# Reshaping a minibinder against a restriction enzyme R protein domain

A phenylalanine on one of the target's strands offered a flat, greasy face to an approaching binder, with more aromatic rings nearby and polar side chains around them. The target was a type I restriction enzyme R protein N-terminal domain-containing protein from Flavobacteriales, and the binder was a 64-residue pair of helices joined by a loop.

Target: MIKLNFPDFKFNIKNKDNKPHIFDILRKKLILLTPEEWVRQHVINFLISSNIPKNHIAVEKKIIINKMTKRFDLVVHNRNGNILLLVECKAPNVKIDQKVFDQTSIYNQHLKSKYLMITNGLNHFYFKVDDKAKTYNFVKNFPLK

Starting binder: MEEERDMLIWKINSSKSLIEFLIEEMAEVDKGISSVGLSKEELREMIEETEKSLKRAEKRLAEL

Predicted starting complex, target first:
Amino acid sequence: MIKLNFPDFKFNIKNKDNKPHIFDILRKKLILLTPEEWVRQHVINFLISSNIPKNHIAVEKKIIINKMTKRFDLVVHNRNGNILLLVECKAPNVKIDQKVFDQTSIYNQHLKSKYLMITNGLNHFYFKVDDKAKTYNFVKNFPLK
Amino acid sequence: MEEERDMLIWKINSSKSLIEFLIEEMAEVDKGISSVGLSKEELREMIEETEKSLKRAEKRLAEL
């Protein structure tokens, strides 16, 4: 397993059918440990370490947009139930490029999240959504406390 | 038609923000303090691809 650009977290990793599986603390079950799942599990632990309540985090959330179902890797809600942060996780060998940013823009026109995060575990991009200026403003650091 | 115009406006504004951010990250790589973790060459490539995408979006918007 490759070291990611996140704090060191303790994971519960077990071999099952000669393949590594990782315990997901939100879904409370073992999940096949793929490169993308490795990134997703790091983001989950990072969000929790940033004092985000577990019950505000939805994993692989399906949302209907214009009668089409779209899946998001992680969705963080605020206390009012509105979407605060959308997260897209990629495997570490996947380059984050303009196409990824473009697709996230399309989805957010309907979801109105305040923040976005796109990561492959090595490179992290954070965006603050400015509806008045119709702009995703790229910011250097994780925008939630 | 209005939906496409709105999408292009979001794309144009956000692409400009990304280019500005990447230029700042390139300067930080020279100082050894870049937070994104991309090489200078990777940042330059991303800027170039974003500029191409921005020009196409601007051209498309002008045609609407």

All structures and outcomes here were computed, not measured, with each change judged from a predicted interface. Every round began from the best design so far, called the reference. Replacements were always in the binder; Asn5 and residues numbered 95 or higher belong to the target.

## Round 1: Trp10 to Gln, Val36 to Thr

Trp10, in the first helix, lay against Gln109, Val129, Asp131, Lys134, Thr135 and Tyr136. Val36, in the loop, touched Phe125 and hydrogen-bonded to Asn123 through its backbone. Adding both replacements was predicted to tighten binding, and they entered the reference.

Gln10 touched only Lys134, while Thr36 kept Phe125 and paired backbones with His124. Ser15 and Ser17 gained hydrogen bonds to Gln98 and Asn137, suggesting that the binder had settled differently.

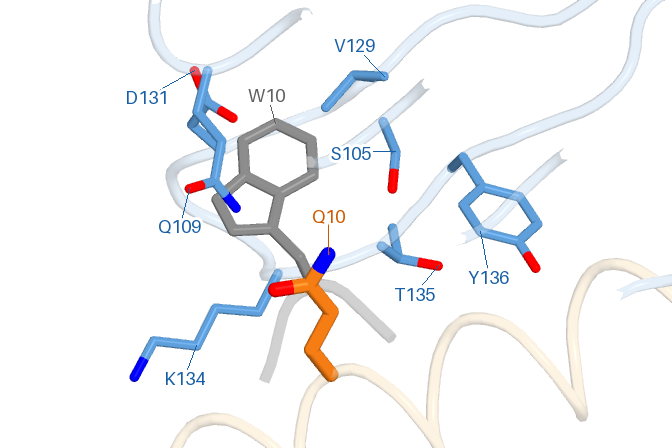
Trp10 to Gln near Lys134 and Tyr136, with the old side chain gray, the new one orange and target residues blue. In every panel, a dashed line is a polar contact in that particular model; the text goes by what most predictions agree on, which may be fewer bonds.

## Round 2: Leu18 to Ile, Glu28 to Leu, Gly37 to Ala

Leu18 rested on Gln98, Phe101 and Phe138, Glu28 formed a salt bridge with Lys140, and Gly37's backbone bonded to Asn123. The prediction: a far worse binder.

No reliable placement emerged, leaving the cause open. Isoleucine branches closer to the backbone than leucine and may have fitted the aromatic patch poorly.

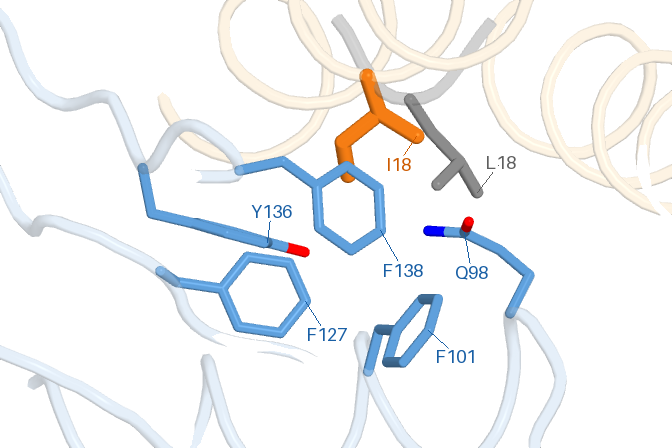
Leu18 to Ile beside Gln98, Phe101 and Phe138.

## Round 3: Ser15 to Asn, Thr36 to Val

Ser15 hydrogen-bonded to Gln98, and Thr36 met His124 and Phe125. For predicted binding, this pair was harmful.

Asn15 still reached Gln98, but Val36 returned to Asn123, giving up the His124 pairing. Threonine's hydroxyl may have helped shape the loop, though Asn15 could share the blame.

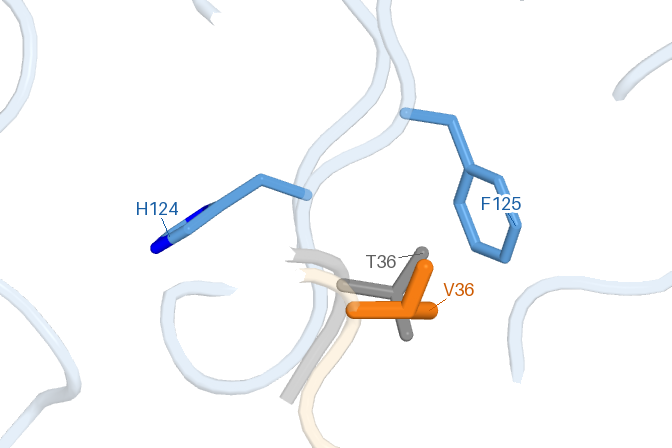
Thr36 to Val beside His124 and Phe125.

## Round 4: Gln10 to Thr, Gly37 to Tyr

Gln10 touched Lys134, and Gly37 bonded to Asn123. Carrying these replacements, the modelled complex appeared less stable than the reference.

Both contacts survived and Tyr37 reached Asn5, but the Thr36–His124 and Ser17–Tyr136 bonds disappeared. A ring in place of flexible glycine may have displaced the loop.

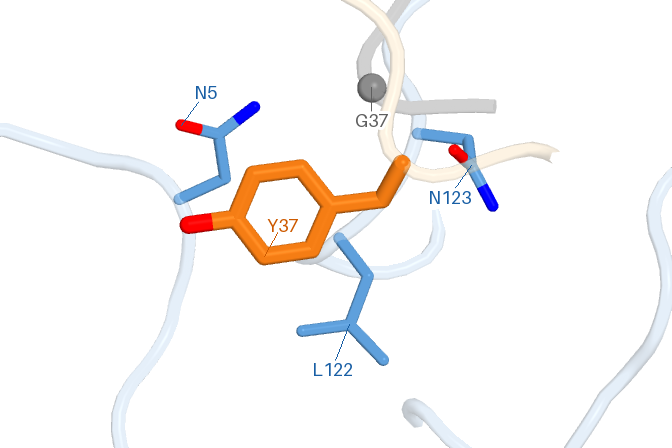
Gly37 to Tyr near Asn5 and Asn123.

## Round 5: Asn13 to Ser, Ser17 to Phe

Asn13 hydrogen-bonded to Ala133 and Thr135, and Ser17 to Asn137 and the Tyr136 backbone. The likely effect, as computed, was much weaker binding.

Both new residues merely grazed the strand. Phenylalanine's side chain cannot make serine's hydrogen bonds, and its bulk probably held the helix away.

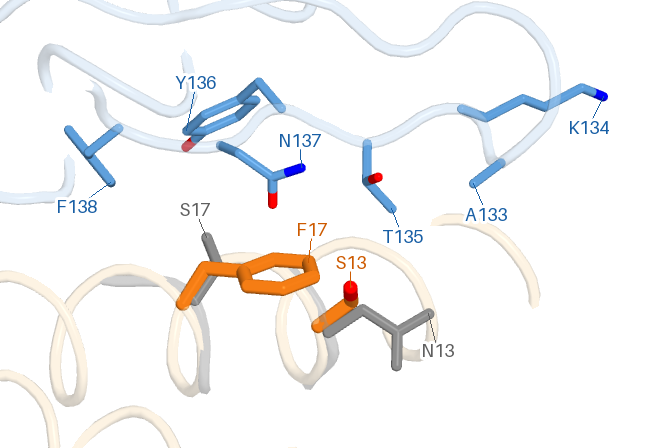
Ser17 to Phe and Asn13 to Ser along Ala133 to Phe138.

## Round 6: Glu24 to Gln, Leu38 to Pro

Glu24 had no lasting partner, while Leu38 leaned on Asn123 and Phe125. These replacements were expected to lower affinity sharply.

Gln24 stayed free and Pro38 kept leucine's partners, but Ser35 lost Lys140 and Thr36 lost His124. Proline's rigid backbone plausibly distorted the loop.

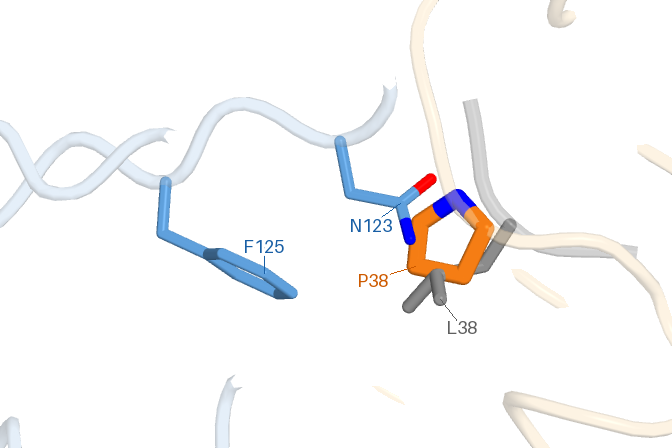
Leu38 to Pro beside Asn123 and Phe125.

## Round 7: Ser14 to Ala, Ser17 to Asp, Phe21 to Val

Ser14 touched Tyr136, Ser17 bonded to Tyr136 and Asn137, and Phe21 lay against Phe125 and Phe138. Adding this trio was predicted to weaken binding greatly.

The binder's position became uncertain. Losing an aromatic ring and pressing a charge against the strand were both plausible costs.

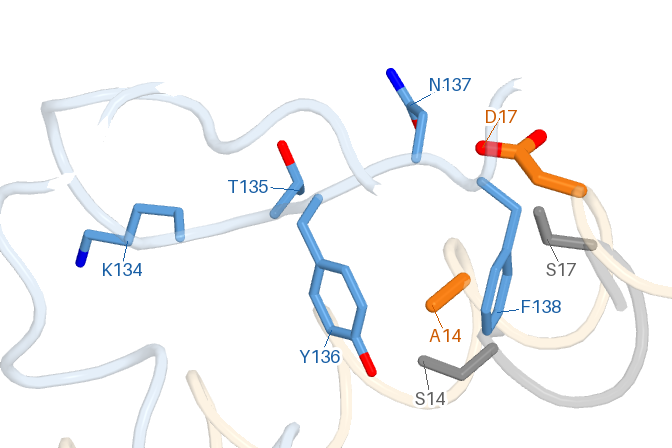
Ser17 to Asp and Ser14 to Ala near Tyr136 and Asn137.

## Round 8: Lys11 to Gln, Asn13 to Arg

Lys11 formed a salt bridge with Asp102, and Asn13 bonded to Ala133 and Thr135. The computed result: a worse binder.

Neutral Gln11 only brushed Gln98, Arg13 kept just Ala133, and Asp6 lost its bridge to Lys134. Weaker charge pairing may have contributed.

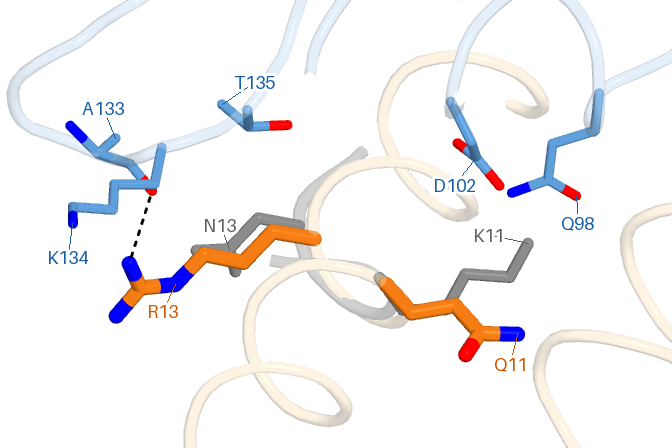
Asn13 to Arg and Lys11 to Gln with Asp102, Ala133 and Thr135.

## Round 9: Asp6 to Glu, Ser15 to Asn, Glu28 to Asp

The original residues engaged Lys134, Gln98 and Lys140, respectively. For modelled binding, the combination was detrimental.

Each replacement kept its partner, yet the Ser17–Asn137 and Leu18–Gln98 contacts vanished, as in round 3. Asn15, common to both rounds, may have nudged the helix.

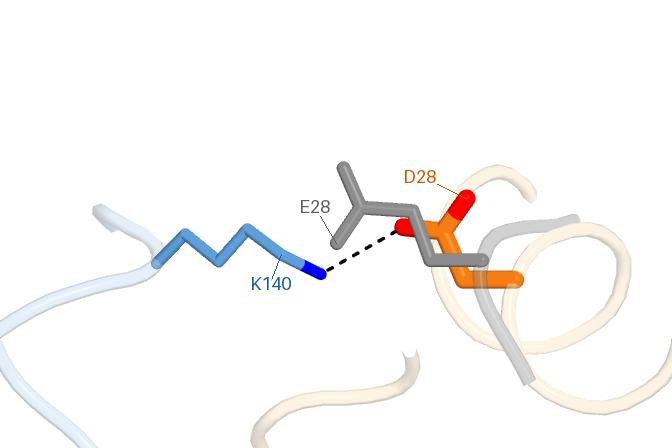
Glu28 to Asp beside Lys140.

## Round 10: Ile9 to Thr, Ser17 to Thr

Ile9 skimmed Lys134, and Ser17 bonded to Tyr136 and Asn137. With both threonines, the predicted complex appeared about as stable as the reference, which was retained.

Thr9 remained peripheral and Thr17 bonded to Thr135 instead. A compact polar side chain apparently could find another partner along this strand.

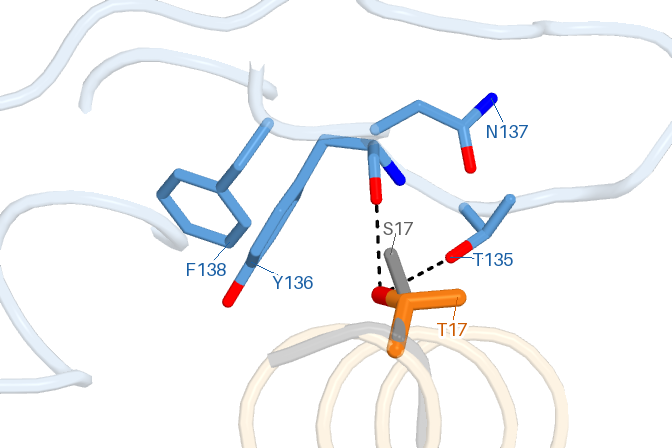
Ser17 to Thr near Thr135, Tyr136 and Asn137.

## Round 11: Asn13 to Ser, Phe21 to Tyr, Glu28 to Leu

Asn13 met Ala133 and Thr135, Phe21 met Phe125 and Phe138, and Glu28 paired with Lys140. The likely effect was weaker predicted binding.

Ser13 held Thr135, and Tyr21 additionally reached Val139 and Lys140. Leu28 touched Lys140 but could not complement its charge, and Asp6's salt bridge went too, perhaps outweighing the extra packing.

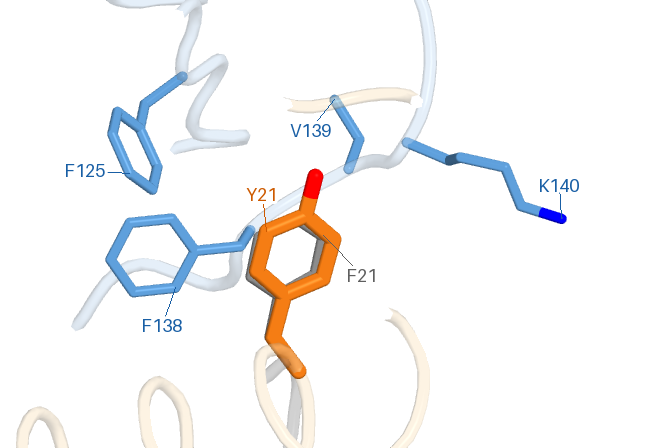
Phe21 to Tyr among Phe125, Phe138, Val139 and Lys140.

## Round 12: Asp6 to Ser, Glu24 to Leu, Glu45 to Tyr

Asp6 paired with Lys134, Glu24 was free, and Glu45 in the second helix grazed Lys95. These replacements were expected to leave affinity roughly intact, and the reference stood.

Ser6 hydrogen-bonded to Lys134, while Leu24 and Tyr45 found no lasting partners. Asp6's charge therefore seemed dispensable.

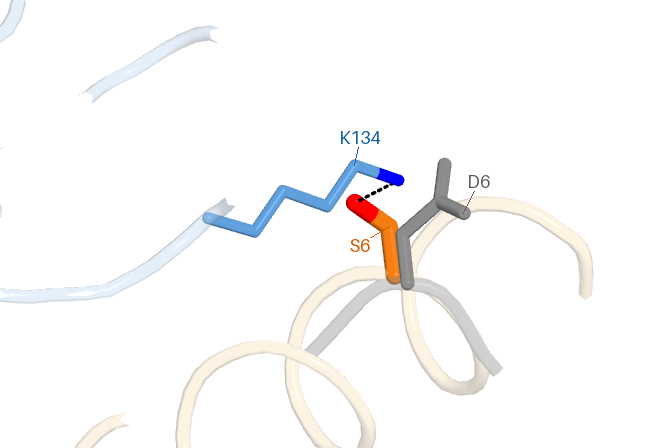
Asp6 to Ser beside Lys134.

## Round 13: Gln10 to Gly, Ser35 to Asn, Ser53 to Asp

Gln10 touched Lys134, Ser35 bonded to the Lys140 backbone, and Ser53 brushed Gln98. Adding these was predicted to make little difference, so none was kept.

Gly10 and Asp53 made only glancing contact, and Asn35 touched Lys140 without the bond. Position 10 apparently needed little side chain.

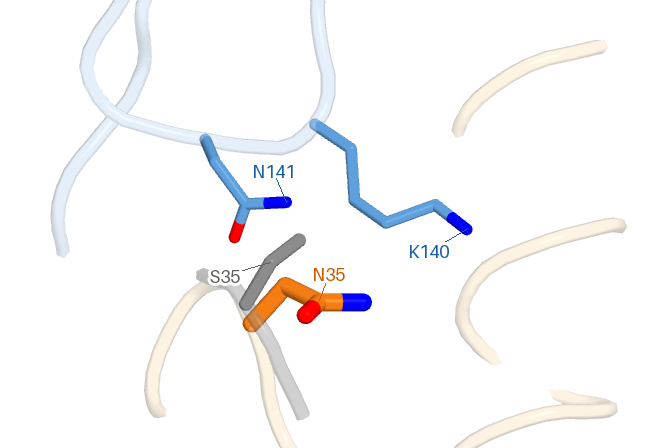
Ser35 to Asn near Lys140 and Asn141.

## Round 14: Ser17 to Asn, Glu24 to Gln, Ser34 to Gly, Lys55 to Ala

Only Ser17 had steady partners, Tyr136 and Asn137. The prediction: a better binder, which became the reference.

Asn17 kept both bonds, Gly34 skimmed Lys140, and Gln24 and Ala55 stayed free. Ile33's backbone gained a bond to Lys140, while Asn13 lost its bonds. Glycine may have eased the loop, but no replacement could be credited alone.

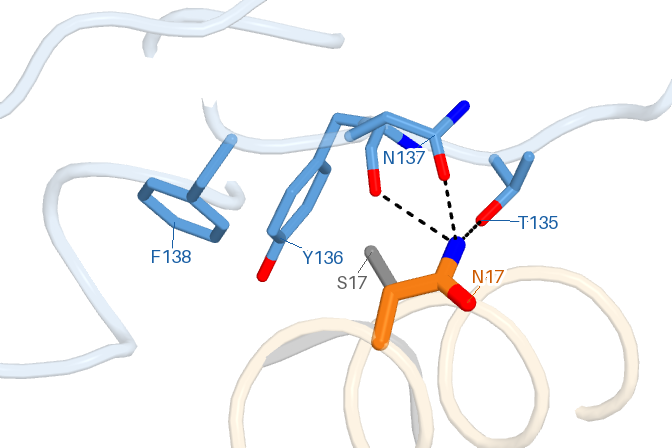
Ser17 to Asn beside Tyr136 and Asn137.

## Round 15: Thr36 to Ala, Leu38 to Thr

Both old residues rested on Phe125, with Thr36 also holding His124 and Leu38 touching Asn123. For computed binding, the pair was very harmful.

Ala36's backbone bonded to Asn5 and Thr38 bonded to Asn123, but neither packed against Phe125. The shorter side chains probably left that ring poorly covered.

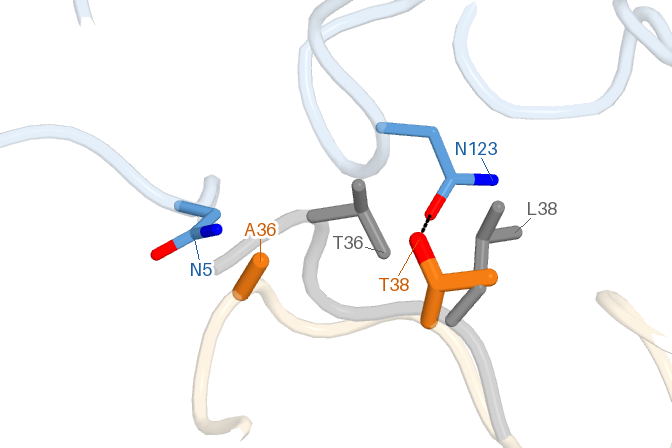
Thr36 to Ala and Leu38 to Thr near Asn5 and Asn123, with the old binder laid onto the new pose.

## Round 16: Glu25 to Tyr, Thr36 to Ile, Ser53 to Arg

Glu25 grazed Lys140, Ser53 grazed Gln98, and Thr36 held His124 and Phe125. Carrying these replacements, the modelled complex appeared far less stable.

No trustworthy arrangement was found. Each side chain had grown, so crowding was possible but unconfirmed.

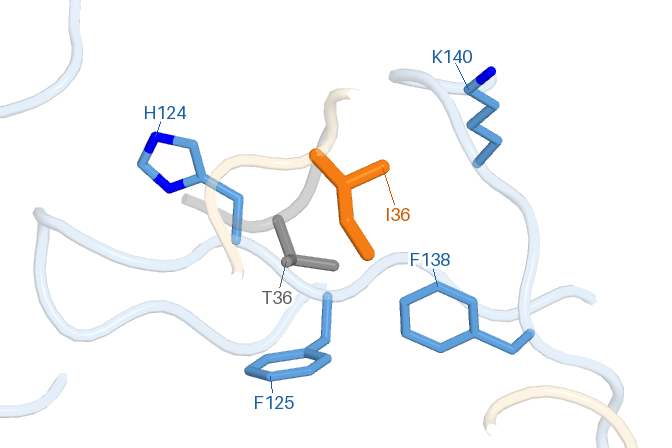
Thr36 to Ile near His124 and Phe125.

## Round 17: Gln10 to Leu, Glu28 to Gly, Gly37 to Ser, Leu38 to His

Gln10 met Lys134, Glu28 met Lys140, Gly37 and Leu38 met Asn123, and Leu38 also touched Phe125. The likely effect was much weaker binding in the prediction.

Leu10 spread onto Gln109, Thr135 and Tyr136, and Ser37 and His38 bonded to Asn123. However, Gly28 abandoned Lys140, Ser15 and Leu18 left Gln98, and Asn17 lost Tyr136. The helix may have shifted unfavorably.

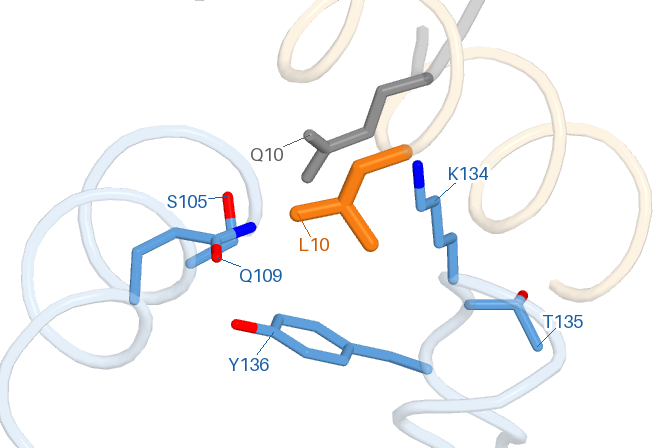
Gln10 to Leu near Gln109, Lys134 and Tyr136.

## Round 18: Gln10 to Trp, Glu49 to Gln

Gln10 touched Lys134, and Glu49 formed a salt bridge with Lys95. These replacements were expected to lower affinity.

Trp10 regained broad contact, but Ser15 and Leu18 again left Gln98, and Gln49 lost the bridge. Either bulk at position 10 or the missing charge could have been responsible.

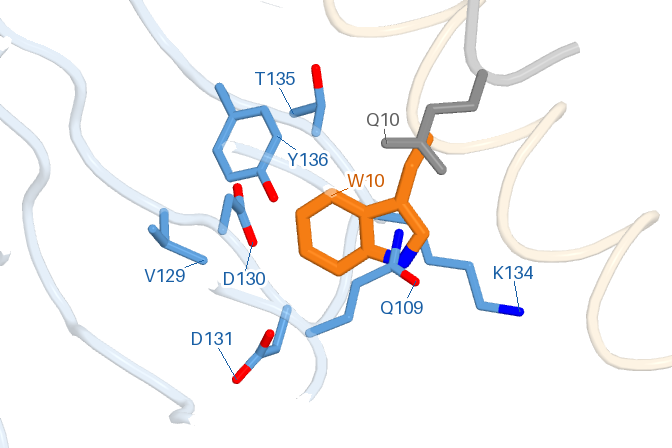
Gln10 to Trp among Val129, Asp131, Lys134 and Tyr136.

## Round 19: Ser15 to Thr, Glu28 to Asp, Leu38 to Met

Ser15 bonded to Gln98, Glu28 paired with Lys140, and Leu38 leaned on Asn123 and Phe125. Adding these was predicted to tighten binding, and they were carried forward.

All kept their partners, and Ser53 gained a hydrogen bond to Gln98. Flexible, greasy methionine may have suited Phe125, though the contacts hardly explained the gain.

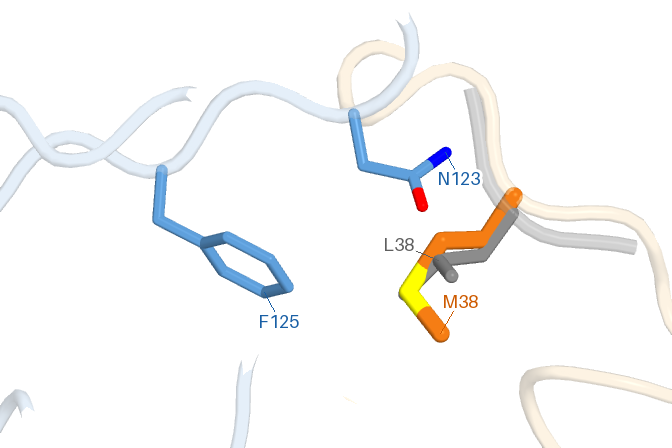
Leu38 to Met beside Asn123 and Phe125.

## What this target wants

The best design combined rounds 1, 14 and 19. Its interface was confidently modelled, and its predicted binding was far better than at the start.

Final binder: MEEERDMLIQKINSTKNLIEFLIQEMADVDKGIGSTGMSKEELREMIEETEKSLARAEKRLAEL

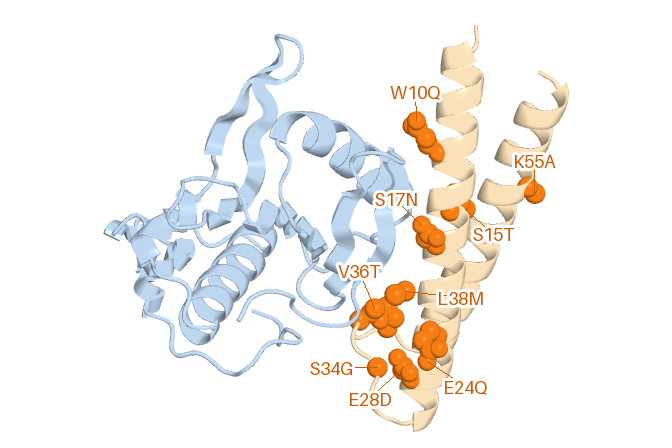
The final complex, with the target pale blue, the binder pale orange and the changed side chains as orange spheres.

The predictions favored a greasy center, with the binder's Leu18, Phe21, Met38 and Met46 covering the target's Phe101, Phe125 and Phe138. Around it they favored compact polar residues: Ser14 and Asn17 along the Tyr136 strand, and Thr15 and Ser53 at Gln98. Lys11 and an acid at position 28 complemented Asp102 and Lys140. In the loop, Thr36 and Gly37 offered backbone bonds to His124 and Asn123.

Designs fared worse in the predictions with large hydrophobic residues at 10, asparagine at 15, phenylalanine or aspartate at 17, substitutes for Thr36 or Gly37, and proline or polar residues at 38. Because replacements always came in groups, these preferences remained inferences.